# Designing a minibinder for an SLH domain of Effusibacillus lacus

The binder covers a surface where several helices and their adjoining loops meet on the SLH domain-containing protein from Effusibacillus lacus. Leucine, phenylalanine and threonine side chains offer nonpolar contact there, the helix ends expose backbone groups, and lysines and an arginine line one edge. All structures here are computed, and each outcome reflects a prediction about the interface rather than a measured affinity.

Target sequence: MQNKKTFSDINGHWAQKEIEKMANKLIVNGVGNGTFNPEGSVTRAQFAAMLANSLGLRGKAANHYFTDVAADSWYAPYVDAVYKAGLVKGVGEGRFAPEQLITREEMAVLVMRALKFTGQEPSLSSGEAETLTGFADKAAISAWAKQDVAKAVKAGIVKGFTDGTFGASQSSSRAQAVVMITNLLNTIQFN

Starting binder: RERLRREYERFRRLQPIIAGIFSRRVRAAGTLEERKELAKEVFAAYGIEYEDEGDVEFFVELFLQ

Predicted starting complex, target first:
Amino acid sequence: MQNKKTFSDINGHWAQKEIEKMANKLIVNGVGNGTFNPEGSVTRAQFAAMLANSLGLRGKAANHYFTDVAADSWYAPYVDAVYKAGLVKGVGEGRFAPEQLITREEMAVLVMRALKFTGQEPSLSSGEAETLTGFADKAAISAWAKQDVAKAVKAGIVKGFTDGTFGASQSSSRAQAVVMITNLLNTIQFN
Amino acid sequence: RERLRREYERFRRLQPIIAGIFSRRVRAAGTLEERKELAKEVFAAYGIEYEDEGDVEFFVELFLQ
């Protein structure tokens, strides 16, 4: 019973085990009143915090590198931490877009940078990126994300949907983000 | 350099999987400069301050033990 956390709104949820595991590790938190909100959307700042916590990264609010990340925001130390570890580069023009909903391709890119931080980023041979991203909706995958999406698929951290699409521009639920973080940590642990 | 040893031991205790990974990467690196770059990645990611390249080299030696 010690350190076991659960939430009233995840009983029988498909990601219940992953949510409980990540909450027990203090990687994710509930949203109040004993609930997790597993189908809620995730912002870029929230995912950055999940990544920072999963790797134990330490940041300072005063050292952030983005004009739209205020020093007094709750996410400033997390954004600083993931920036210093090389996990984030922002969205251009010196901005991080902390409150924008994170997309599936953005999550794949961030997770691959976490693997790069640990030295476990997979290599791609010539033509392999095209093969690994051969989804029905492959044209929706942004050019800047394509290599990292392919690497995330190769590493087994993300998969296409059963209908053959990747969903690059779709926002992700909190449960989906937690499962991706779980897959990342399993990959790091079992290298 | 007592402070850096304490930071290294804290890093190993709090992040044992990542510390093990970086120890293997430092050992596998082909040059001292590659090893120092790996140590600097740990410094940046975990908020460990250092003063000079001698501090970096000392931290590399801690990984190699």

In the starting model, the binder's second helix lays I17, I18, I21 and F22 against target Q189, L55, T118 and F117, respectively, with R25 reaching the end of the helix that carries F117. The binder's third helix presents A44, A45 and Y46 to target K84, A85, F117 and the stretch from L55 to R58. Just beyond, binder E49 pairs with target K60.

Each step makes one or more replacements in the parent, meaning the best design so far, and is judged against it.

## Step 1: Y46Q

Y46Q reduces predicted binding. In the parent, this tyrosine on the third helix rests against target G56, L57 and F117 and hydrogen-bonds to the backbone of L55, while its own backbone bonds to R58. With glutamine, the binder has no reliably modelled placement. Glutamine can form hydrogen bonds but has neither the reach nor the flat face of tyrosine, so the lost ring is a likely cause. The starting design remains the parent.

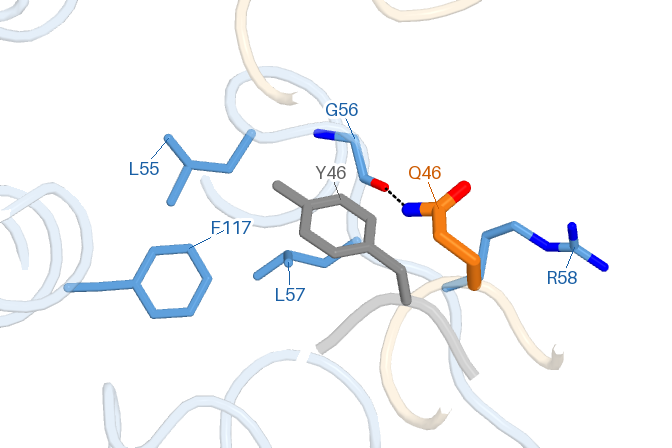
Y46Q beside target L55, G56, L57, R58 and F117, with the old side chain in gray, the new one in orange and target residues in blue. The close-ups each come from a single predicted structure, whose polar contacts are dashed; the discussion ignores those that don't recur across predictions.

## Step 2: E7K+I17T+R25A

The combination E7K+I17T+R25A is predicted to be damaging. Binder E7 only grazes target R58, I17 lies against Q189, and R25 hydrogen-bonds to the F117 backbone while resting on T118 and G119. The variant's position is too uncertain to assign new contacts. Lysine may be repelled by the target arginine, threonine offers less nonpolar surface, and alanine cannot supply the arginine's hydrogen bond. Any of these could contribute, and none is kept.

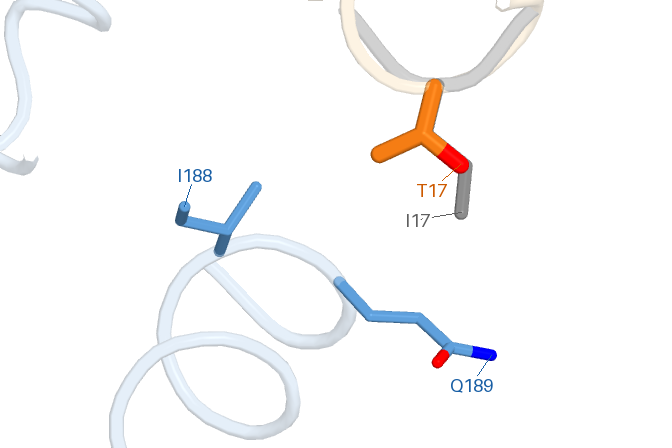
I17T near target I188 and Q189, with the variant laid onto the parent's pose.

## Step 3: I17R+F22Y+R25Q

Predicted binding is reduced with I17R+F22Y+R25Q, all on the second helix. Arginine puts a charge where isoleucine meets target Q189, tyrosine adds a hydroxyl to the ring that touches F117, and glutamine shortens the side chain that reaches the F117 backbone. No dependable complex emerges, so the individual effects cannot be separated. The parent stands.

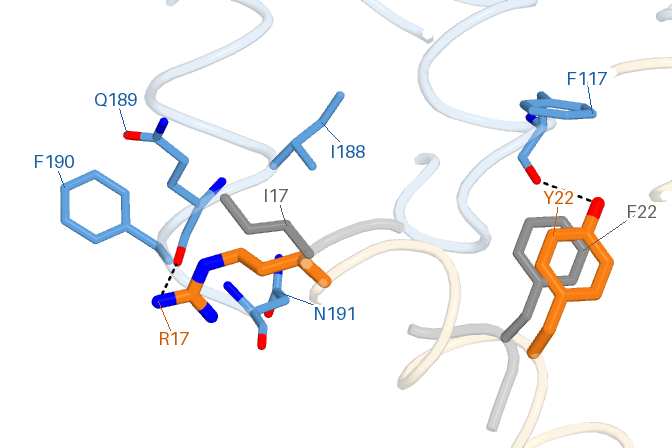
I17R and F22Y with target F117, I188, Q189, F190 and N191.

## Step 4: E41K

With E41K, predicted binding is greatly improved. The position lies on the third helix, and both the old glutamate and the new lysine make only glancing contact with target F117. The contacts therefore do not explain the gain, and simple charge complementarity is an unconvincing reason next to a target patch rich in basic residues. An effect on the binder's own fold is possible but unproven. E41K is carried forward in the new parent.

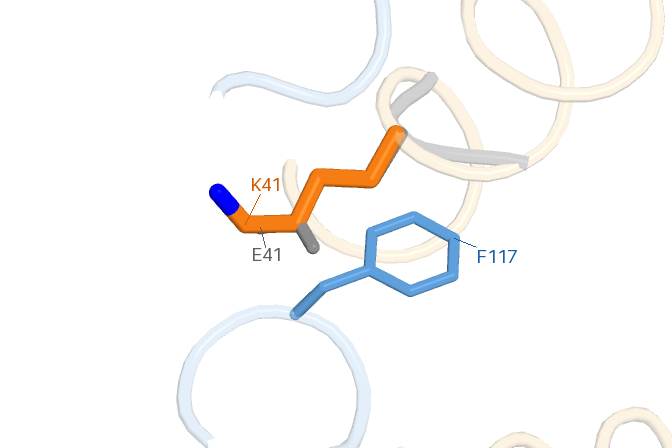
E41K next to target F117.

## Step 5: Q15P+I21F+Y46F

Q15P+I21F+Y46F is predicted to be severely damaging. Binder Q15, in the loop before the second helix, skims target L55 and G56, and proline constrains the backbone there. Phenylalanine at 21 adds bulk where isoleucine meets target T118. At 46 the ring survives, but the hydroxyl available to bond with the L55 backbone is gone. The model cannot place this variant with confidence, and it is dropped. A role for the hydroxyl is plausible, though this step does not isolate it.

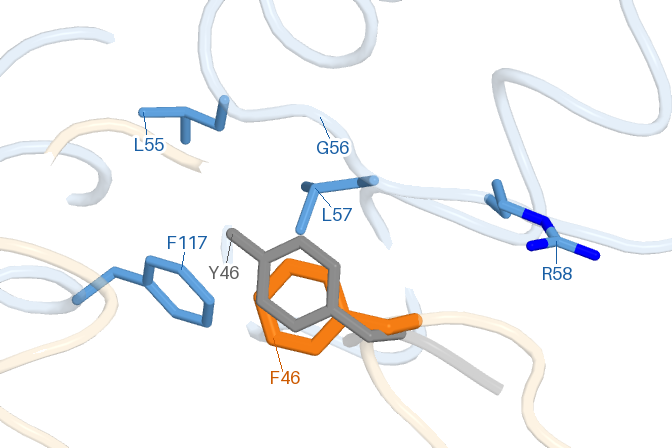
Y46F among target L55, G56, L57, R58 and F117.

## Step 6: I18S+Y46Q

Predicted binding falls sharply with I18S+Y46Q. In the parent, I18 and Y46 both engage target L55, one through nonpolar contact and the other through a hydrogen bond to its backbone. Both become smaller, polar residues, and the binder no longer docks convincingly. Y46Q alone is already unfavorable in step 1, so the loss need not involve the serine. Neither replacement is retained.

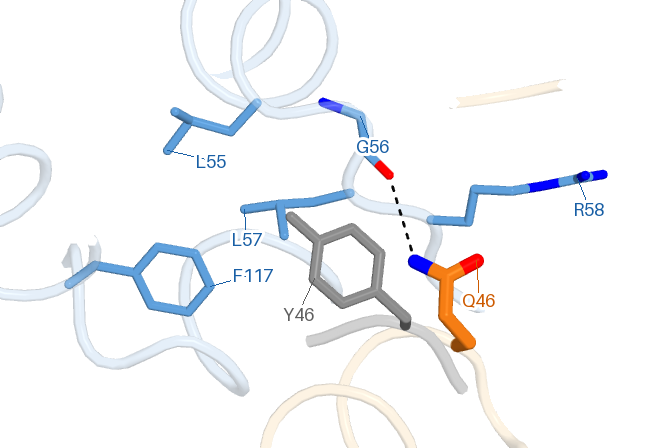
Y46Q with the neighboring target residues L55 to R58 and F117.

## Step 7: Q15P+A19L+R24E

For Q15P+A19L+R24E, the prediction is strongly reduced binding. These binder positions are peripheral: Q15 brushes target L55 and G56, A19 has no consistent partner, and R24 just reaches N191. The variant has no trustworthy bound arrangement, and the loss of such faint contacts hardly accounts for that. Proline, added bulk or the charge reversal might disturb how the second helix is set. The parent is kept.

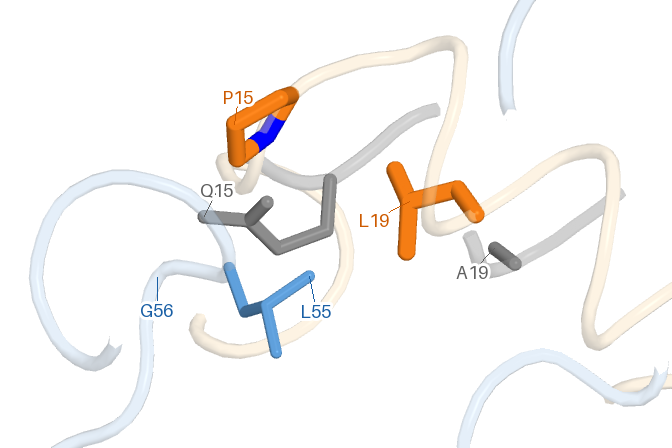
Q15P and A19L, shown with target L55 and G56.

## Step 8: K41E+E49L

The pair K41E+E49L is predicted to be highly damaging. The first replacement undoes step 4 at the position beside target F117. The second removes the carboxylate that forms a salt bridge with target K60. The resulting complex is poorly determined. Given step 4, the reversion could account for much of the loss, leaving the cost of leucine unknown. K41 and E49 both stay.

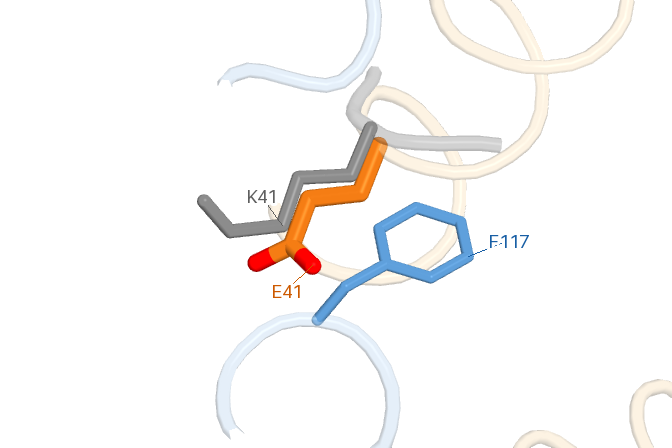
K41E alongside target F117.

## Step 9: E49K

On its own, E49K reduces predicted binding. The parent's glutamate, in the loop after the third helix, forms a salt bridge with target K60, whereas the new lysine puts a positive charge close to that same residue. Attraction turning into repulsion is the natural interpretation, and it suggests that this edge of the target suits acidic partners. The glutamate is retained.

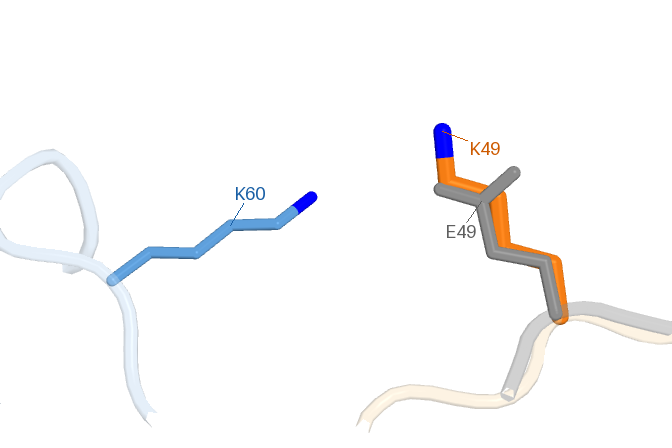
E49K opposite target K60.

## Step 10: Q15S

Q15S brings a large reduction in predicted binding. Where glutamine merely skims target L55 and G56, serine makes a hydrogen bond to the L55 backbone. Elsewhere, however, binder R25 loses contact with target G119, binder A44 leaves target K84, and the backbone hydrogen bond between binder A45 and target R58 disappears. The binder may be shifting to satisfy the serine at the expense of its wider fit, which shows why a new bond must be weighed against the whole interface. The parent does not change.

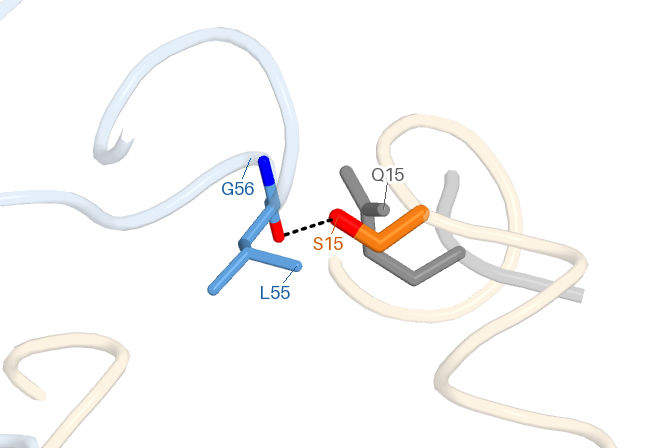
Q15S beside target L55 and G56.

## Step 11: L14N+G47D

L14N+G47D is predicted to be advantageous. Position 14, on the first helix, has no persistent target contact as either leucine or asparagine. At 47, in the loop following Y46, glycine scarcely reaches target R58. Aspartate lies against R58 and K60 and forms salt bridges with K60 and K84. An acid among these basic side chains is the likelier source of the gain, in keeping with step 9, although L14N cannot be excluded. Both replacements enter the parent.

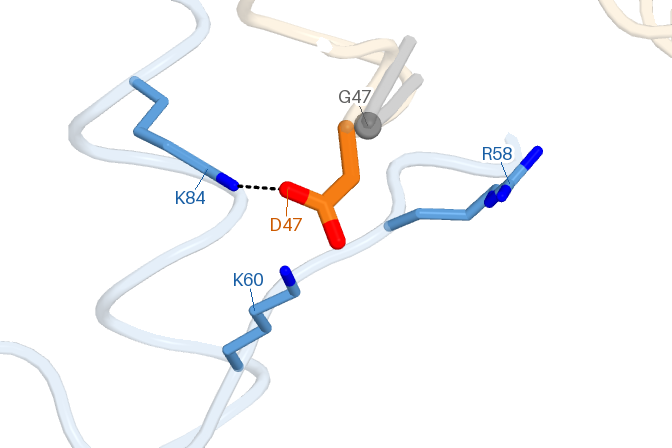
G47D with target R58, K60 and K84.

## Step 12: R1M+Q15N+G20A

Predicted binding is improved by R1M+Q15N+G20A. Binder positions 1 and 20 have no lasting contact with the target before or after, and asparagine at 15 grazes target L55 and G56 much as glutamine does. Binder I18 even loses its contact with L55, so the contacts offer no explanation. Alanine generally stabilizes a helix better than glycine and may firm up the second helix, but no variant tests that separately. All three are carried forward.

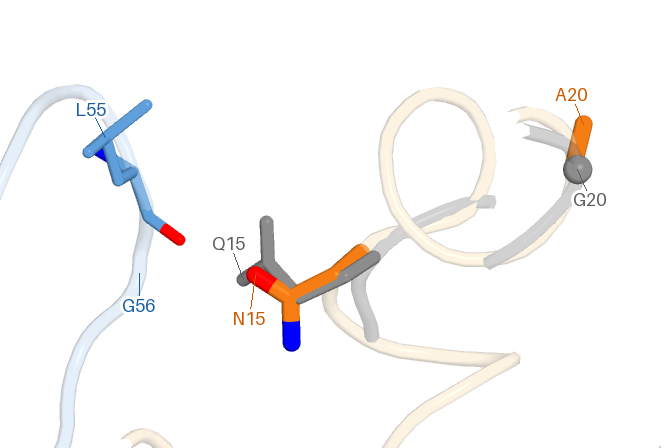
Q15N and G20A, shown with target L55 and G56.

## Step 13: F22V+R25L+A44Q

F22V+R25L+A44Q greatly reduces predicted binding. Valine removes the aromatic ring that meets target F117, leucine cannot reproduce the arginine's hydrogen bond to the F117 backbone, and glutamine needs more room than alanine against target K84. The variant's docking is unreliable, so these remain candidate causes. The set is discarded.

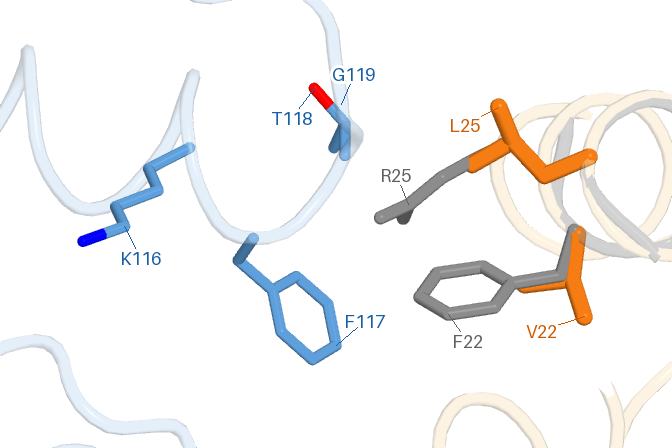
R25L and F22V near target K116, F117, T118 and G119, with the variant laid onto the parent's pose.

## Step 14: R25K

The single replacement R25K is predicted to be very damaging. Arginine hydrogen-bonds to the backbone of target F117 and lies along T118 and G119, while lysine only brushes these residues. A new salt bridge between binder E7 and target R58 does not compensate. Since the charge is preserved, the site probably needs the reach and flat, hydrogen-bonding guanidinium group of arginine. That reading also fits the losses in variants carrying alanine, glutamine or leucine here. R25 stays.

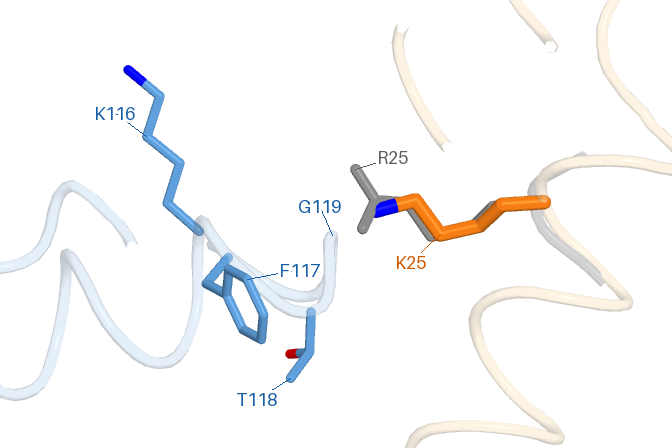
R25K at target K116, F117, T118 and G119.

## Step 15: N15H+R25K+A44S

With N15H+R25K+A44S, predicted binding is heavily reduced. Histidine introduces a ring where asparagine skims target L55 and G56, serine adds a hydroxyl where alanine meets target K84, and lysine replaces the arginine at the F117 backbone. No credible placement results. R25K alone causes a large loss in this same parent, so little can be concluded about the other replacements. The parent is retained.

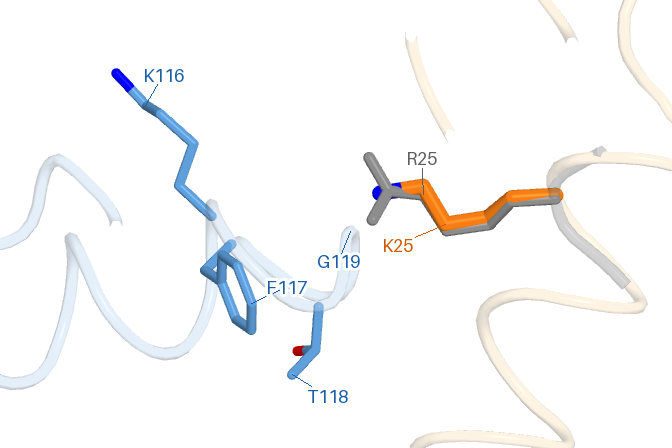
R25K in the N15H+R25K+A44S variant, with target K116 to G119.

## The resulting design

The best design is the one from step 12, carrying R1M+L14N+Q15N+G20A+E41K+G47D. Its predicted binding is greatly improved over the start, and its interface is modelled with confidence.

Final binder: MERLRREYERFRRNNPIIAAIFSRRVRAAGTLEERKELAKKVFAAYDIEYEDEGDVEFFVELFLQ

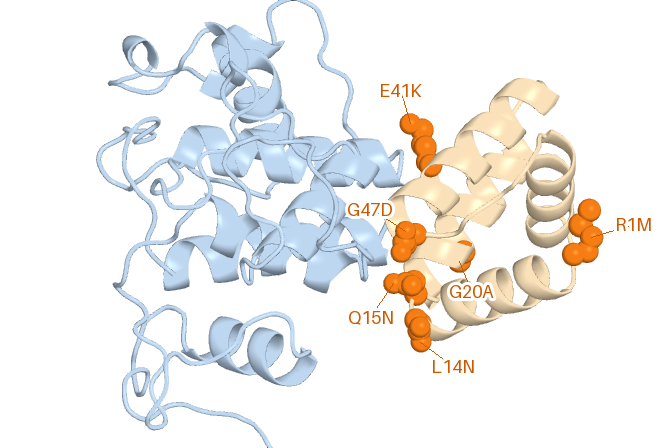
The whole final complex, with the target in pale blue, the binder in pale orange and side chains that differ from the start as orange spheres.

## What this target wants from a binder

The predictions favor arginine at binder position 25, bonding to the backbone of target F117, and tyrosine at 46, resting on target G56, L57 and F117 while bonding to the L55 backbone. Around them, binder I17, I21 and F22 provide nonpolar contact with target Q189, T118 and F117. The small binder residues A44 and A45 fit against target K84, A85 and F117, with A45 also bonding to the R58 backbone. None of these supporting positions is tested alone.

At the basic edge, the predictions favor acids: binder E49 facing target K60 and, with less direct evidence, binder D47 reaching K60 and K84. They also strongly favor lysine over glutamate at binder position 41, for reasons the contacts do not reveal.

The clearest things to avoid in the binder are lysine at 25 or 49, glutamine at 46, serine at 15 and a return to glutamate at 41. Proline at 15 is also suspect, though it appears only alongside other replacements.